# Substitutions in a nanobody designed against an Rha family transcriptional regulator

Target, an Rha family transcriptional regulator: MSGLDKAITAAGGKRRLALALNIKPSSLSRWIHKYQGQVPPKRVIQVYEATGITPHELRPDLHPNPTSGLPENDTATAQKESD

Starting nanobody (VHH), numbered sequentially: EVQLVESGGGLVQPGGSLRLSCAASGFTFSNYFMSWVRQAPGKGLEWIGRIGLYGFTVYNPSLKSLVTISRDNSKNTLYLQMNSLRAEDTATYYCARVRRGVILPPFGGIHELDYWGQGTTVTVSS

Modelled complex:
């Protein structure tokens, strides 16, 4: 399952994802059909911030490190049970 | 200790504008998505929007024309600008931190907010 597929699922559909990203549905359709179902490089951070799906999950070819594009010093510091 | 402290609430006339602030401490503010949520008297929570690390915002579609969320990471401060206020915008407004490492619905995600401020009250009345 691609990172784009995960983003569409998290949004509840292509139209809802497009609304959240403030892009036209036709732009999202181009990602599916012309970008081989991949998020374009310039949109990776935008999709991450809309869905929480990491840059690594969205484009592992551009972000091969699982923590790439994430802040390093707080990746595991918040815990609900520690409060 | 994580703390979020909202300020800037008060009485405003219909049609007026107000900017709320949220001072963050006890965590690395720049590493977290942040959110605003409001609760009108006697009503449930209404999610306003979220802002990411690099400033992308997602808004509740019903409030999109009325609000702007921004952040100043150098001041550890989150902002909510509200314009053209109406009586139905009377509410307590909460600043909240988004839990990291989770998949978010693009709109909402109130269950993914791990720390909340005490809120600041906005009253819109003529």

All structures and binding outcomes here are computational predictions, not measurements.

## 1. Binder positions 32 and 50

With asparagine in place of Tyr32 and glycine in place of Arg50, predicted binding is greatly reduced relative to the parent, the best design so far. In the parent, Tyr32 (CDR1) lies against target Asp74, and Arg50 (CDR2) hydrogen-bonds to the backbone of target Ala50. The mutant cannot be placed reliably, perhaps because neither smaller residue reaches these partners.

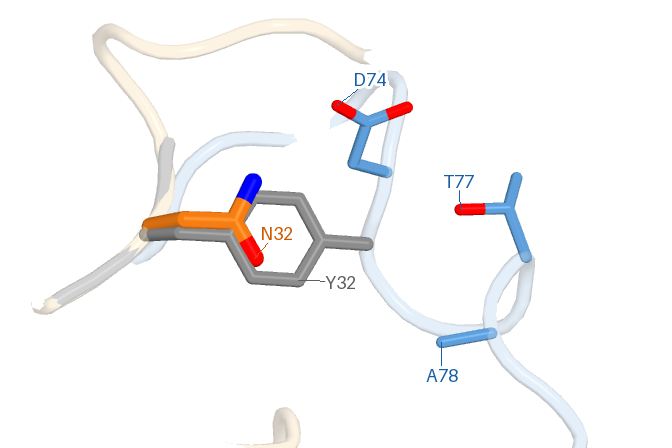
Asparagine (orange) in place of Tyr32 (gray), overlaid on the parent's pose, with target Asp74, Thr77 and Ala78 (blue). Throughout, dashed lines are the polar contacts of just the one model drawn; only those that persist from model to model count as bonds in the text.

## 2. Binder positions 52 and 104

Arginine in place of Gly52, with phenylalanine in place of Leu104, ranks far worse. Gly52 (CDR2) grazes target Glu49, while Leu104 (CDR3) packs and pairs backbones with target Thr51. No dependable complex emerges, and either larger side chain may crowd its site.

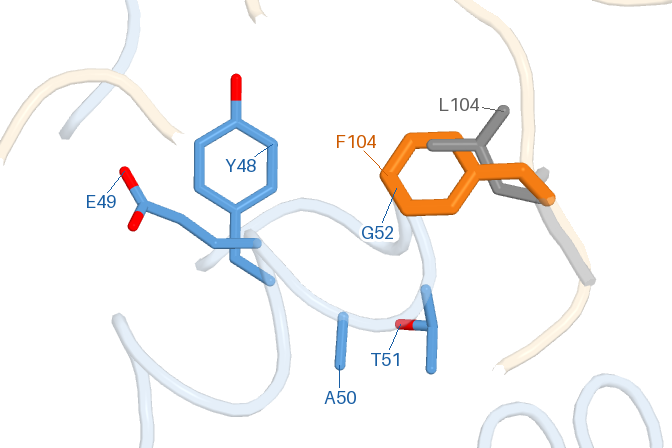
Phenylalanine in place of Leu104, overlaid on the parent's pose, with target Tyr48 through Gly52.

## 3. Binder positions 56, 97 and 107

The mutant with lysine in place of Phe56 and methionine in place of both Arg97 and Phe107 scores far below the parent. Phe56 (CDR2) covers target Gln46 and Glu49, and Phe107 (CDR3) covers target Arg16, Leu19 and Ala20; Arg97 has no consistent partner. The pose becomes uncertain, plausibly because flexible chains replace two broad aromatic surfaces.

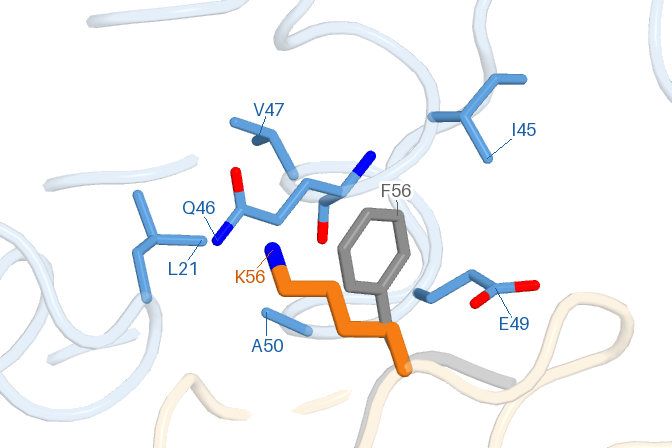
Lysine in place of Phe56, overlaid on the parent's pose, near target Leu21, Gln46 and Glu49.

## 4. Binder positions 58, 105 and 106

With asparagine in place of Val58, isoleucine in place of Pro105 and methionine in place of Pro106, predicted affinity decreases. All three original residues face target alanines: Val58 meets Ala20 and Ala50, Pro105 brushes Ala10 and Ala50, and Pro106 meets Ala11. A polar amide or a longer chain may suit these methyl groups poorly, although the mutant's placement is too uncertain to tell.

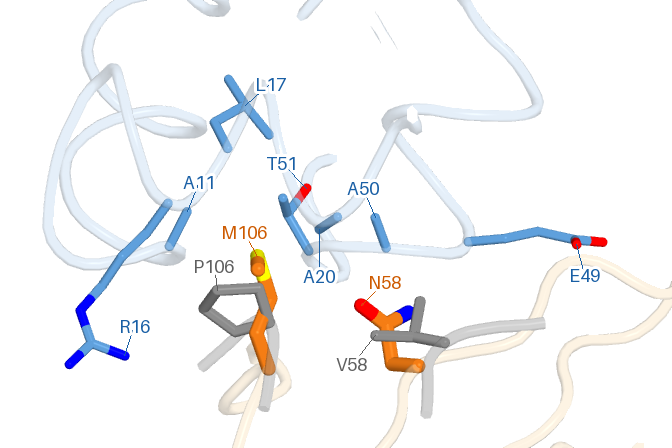
Methionine in place of Pro106 and asparagine in place of Val58, near target Ala11, Ala20 and Ala50.

## 5. Binder positions 57 and 106

Valine in place of both Thr57 and Pro106 improves predicted binding, and this mutant becomes the parent. Val106 keeps proline's contact with target Ala11 and adds target Ala20, while Val57 gains only a glancing contact with target Asn22. Extra nonpolar packing is a plausible cause, but neither change is tested alone.

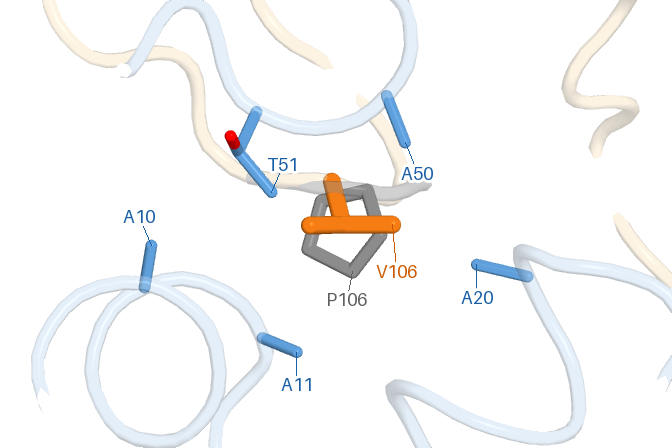
Valine in place of Pro106, near target Ala11, Ala20 and Thr51.

## 6. Binder positions 28 and 52

Methionine in place of Thr28, with asparagine in place of Gly52, ranks much worse. The parent's Thr28 and Gly52 only skim target Asp74 and Glu49, respectively, yet the mutant has no reliable pose. As in mutant 2, binder position 52 may lack room for a side chain.

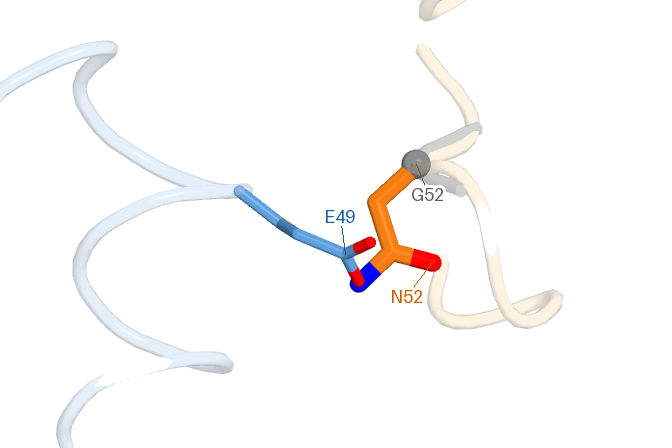
Asparagine in place of Gly52, overlaid on the parent's pose, with target Glu49.

## 7. Binder positions 56 and 103

With aspartate in place of Phe56 and methionine in place of Ile103, predicted affinity decreases sharply. Phe56 rests on target Leu21, Gln46 and Glu49, and Ile103 on target Ile53. Aspartate removes the ring and would bring negative charge near that glutamate, which may explain why no convincing complex is found.

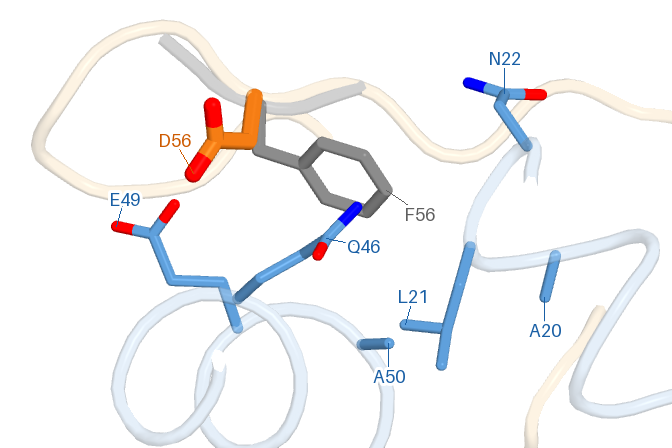
Aspartate in place of Phe56, overlaid on the parent's pose, near target Leu21, Gln46 and Glu49.

## 8. Binder positions 53, 102 and 108

Proline in place of Leu53, alanine in place of Val102 and aspartate in place of Gly108 together score above the parent and are carried forward. Pro53 trades leucine's backbone hydrogen bond to target Glu49 for packing against it, and still contacts target Pro71. The binder's Tyr54 gains packing with target Tyr48 and hydrogen bonds to the backbone of target Gly69 and Leu70. Ala102 stays peripheral and Asp108 has no lasting contact, so proline may be shaping CDR2 favorably, though its effect is not isolated.

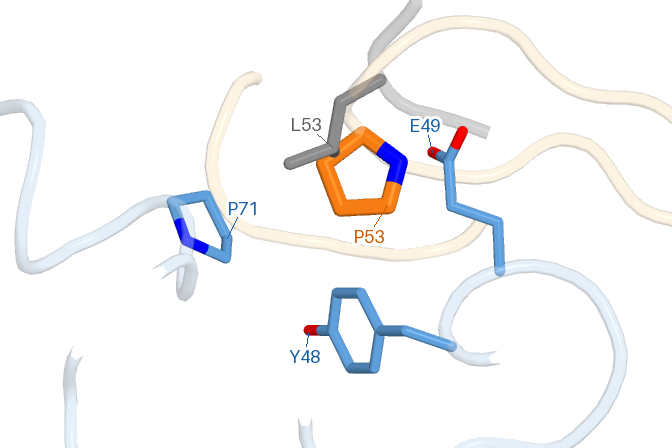
Proline in place of Leu53, with target Tyr48, Glu49 and Pro71.

## 9. Binder position 105

Aspartate in place of Pro105 increases predicted affinity and is retained. Proline's faint contact with target Ala10 disappears, and aspartate finds no steady partner. Binder Val106 exchanges target Ala20 for Thr51, and binder Ile103 leaves target Ile53. These contacts do not readily explain the gain.

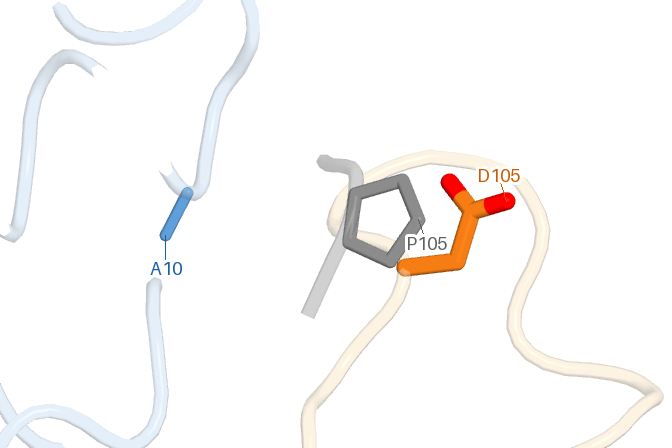
Aspartate in place of Pro105, with target Ala10.

## 10. Binder positions 54 and 58

With lysine in place of Tyr54 and leucine in place of Val58, predicted binding is strongly reduced. Lys54 still meets target Ile45 and Glu49 but loses tyrosine's contacts with the target loop from Gly69 to Pro71. Leu58 keeps valine's partners, suggesting that position 54 matters more. Binder Gly55 and Lys64 also lose hydrogen bonds, and a new salt bridge from binder Asp105 to target Arg16 does not compensate.

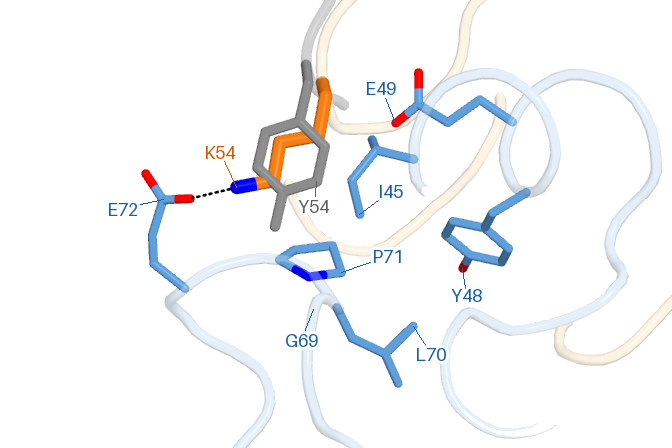
Lysine in place of Tyr54, near target Ile45, Glu49, Gly69, Leu70 and Pro71.

## 11. Binder positions 33, 54 and 104

Leucine in place of both Phe33 and Tyr54, with arginine in place of Leu104, ranks far worse. The binder shifts: Leu33 still reaches target Tyr48 and Glu49, but Leu54 moves to target Ala11, and Arg104 loses leucine's packing with target Thr51 and Gly52. Loss of the anchor at 54, at 104 or at both may drive the movement.

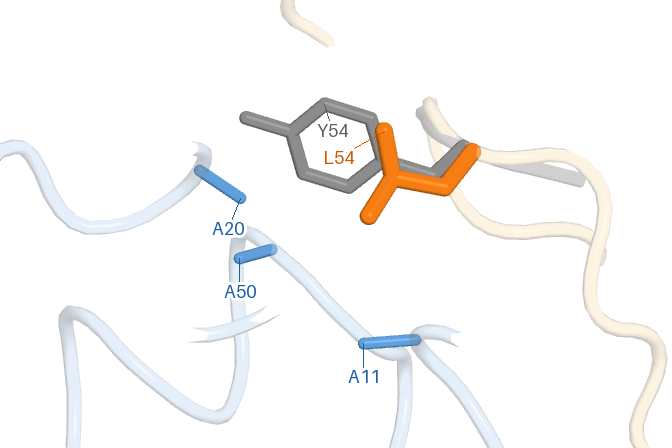
Leucine in place of Tyr54, with the parent overlaid on the new pose, near target Ala11, Ala20 and Ala50.

## 12. Binder positions 52, 58 and 106

This mutant has histidine in place of Gly52, threonine in place of Val58 and alanine in place of Val106, and scores far below the parent. Its pose is unresolved. Histidine may crowd target Glu49, threonine would add polarity beside target Ala20 and Ala50, and alanine would offer less surface to target Ala11 and Thr51.

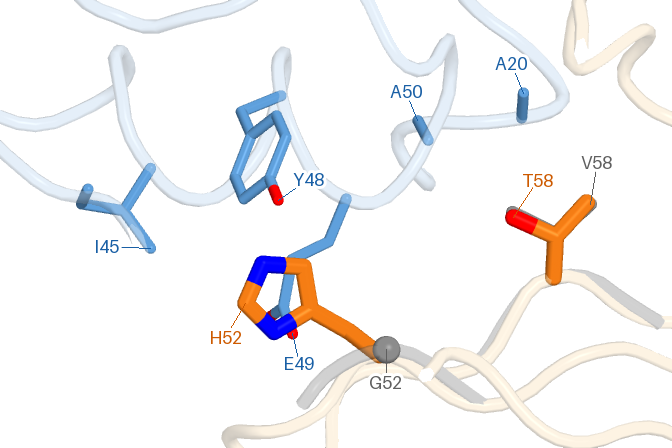
Histidine in place of Gly52 and threonine in place of Val58, overlaid on the parent's pose, near target Ala20, Glu49 and Ala50.

## 13. Binder positions 53, 54 and 106

With leucine in place of both Pro53 and Val106, and asparagine in place of Tyr54, predicted affinity decreases steeply. The binder docks differently, with Asn54 at target Ala20 and Ala50, and Leu106 at target Lys6, Thr9 and Ala10. Leu53 stays by target Glu49 and was tolerated in earlier parents, making the other two changes likelier causes.

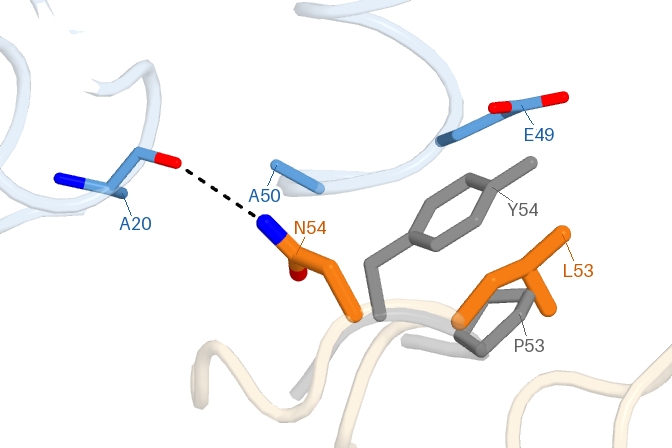
Asparagine in place of Tyr54 and leucine in place of Pro53, with the parent overlaid on the new pose, near target Ala20, Glu49 and Ala50.

## 14. Binder position 106

Arginine in place of Val106 greatly reduces predicted binding. Valine's packing with target Ala11 and Thr51 gives way to a positive charge near target Arg16. Repulsion and lost packing probably outweigh the binder's new contacts with target Asn73 and Ala78.

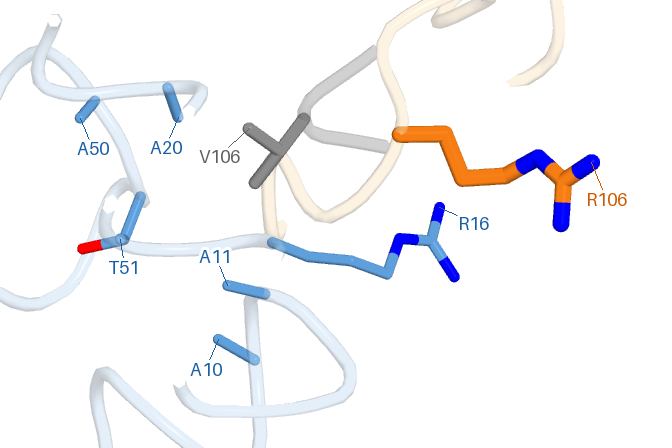
Arginine in place of Val106, near target Ala11, Arg16 and Thr51.

## 15. Binder position 33

Tyrosine in place of Phe33 leaves predicted binding essentially unchanged, and the parent is kept. Tyrosine hydrogen-bonds to the backbone of target Tyr48 and Glu49 but no longer packs against the former. The gain and loss may roughly cancel.

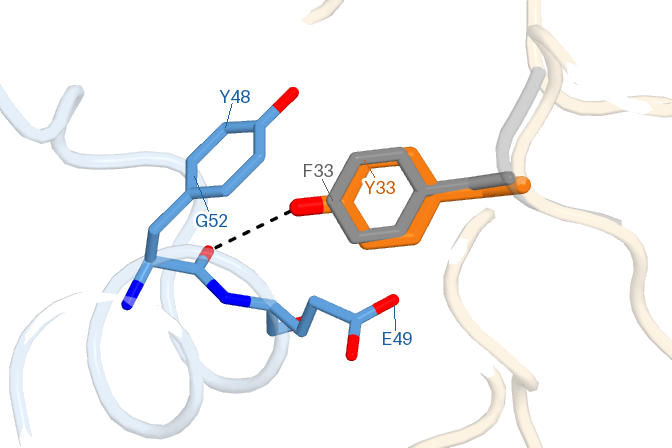
Tyrosine in place of Phe33, with target Tyr48, Glu49 and Gly52.

## 16. Binder positions 28, 52 and 106

Serine in place of Thr28, arginine in place of Gly52 and leucine in place of Val106 together rank much worse. No trustworthy pose results. The parent's Thr28 makes no consistent contact, so added bulk beside target Glu49, or against target Ala11 and Thr51, is the more plausible cause.

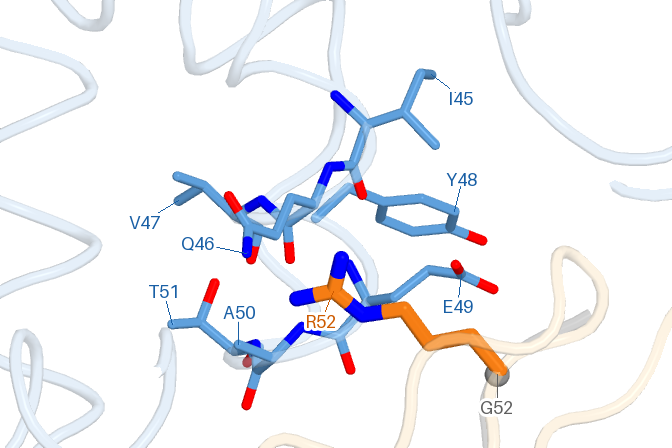
Arginine in place of Gly52, overlaid on the parent's pose, with target Ile45 through Thr51.

## The final design and what the predictions favor

Mutant 9 is the best overall and ranks far better than the start. It carries Pro53, Val57, Ala102, Asp105, Val106 and Asp108, and its interface is predicted with confidence.

Final sequence: EVQLVESGGGLVQPGGSLRLSCAASGFTFSNYFMSWVRQAPGKGLEWIGRIGPYGFVVYNPSLKSLVTISRDNSKNTLYLQMNSLRAEDTATYYCARVRRGAILDVFDGIHELDYWGQGTTVTVSS

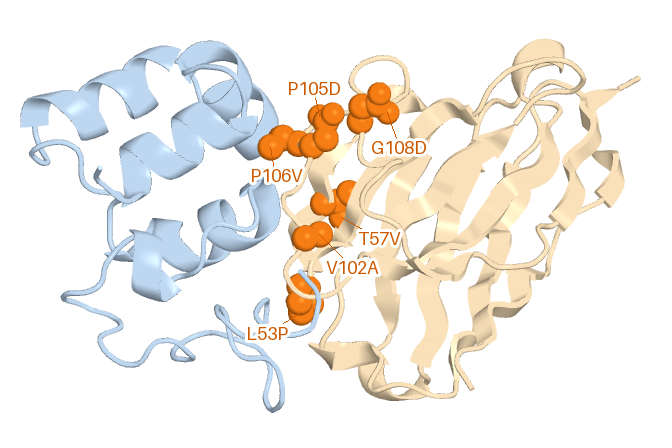
The final complex, with the target in pale blue, the binder in pale orange and side chains that differ from the start as orange spheres.

The predictions favor aromatic binder residues around target Glu49: phenylalanine or tyrosine at 33, phenylalanine at 56, and tyrosine at 54, which also hydrogen-bonds to the target's Gly69 and Leu70 backbone. The binder's backbone at 54 to 56 hydrogen-bonds to that glutamate, with Gly52 and Pro53 plausibly setting the loop's shape.

The target's alanine-rich helical surface appears to prefer nonpolar partners: compact valines at 58 and 106, leucine at 104 and phenylalanine at 107. Aspartate is favored over proline at 105, for unclear reasons. Binder Lys64 adds a hydrogen bond to target Asn22, and binder Arg100 a salt bridge to target Asp74.

The clearest choice to avoid is arginine at 106, beside target Arg16. The predictions also disfavor larger residues at binder position 52 and loss of the rings at 54 or 56, although that evidence comes only from combined changes.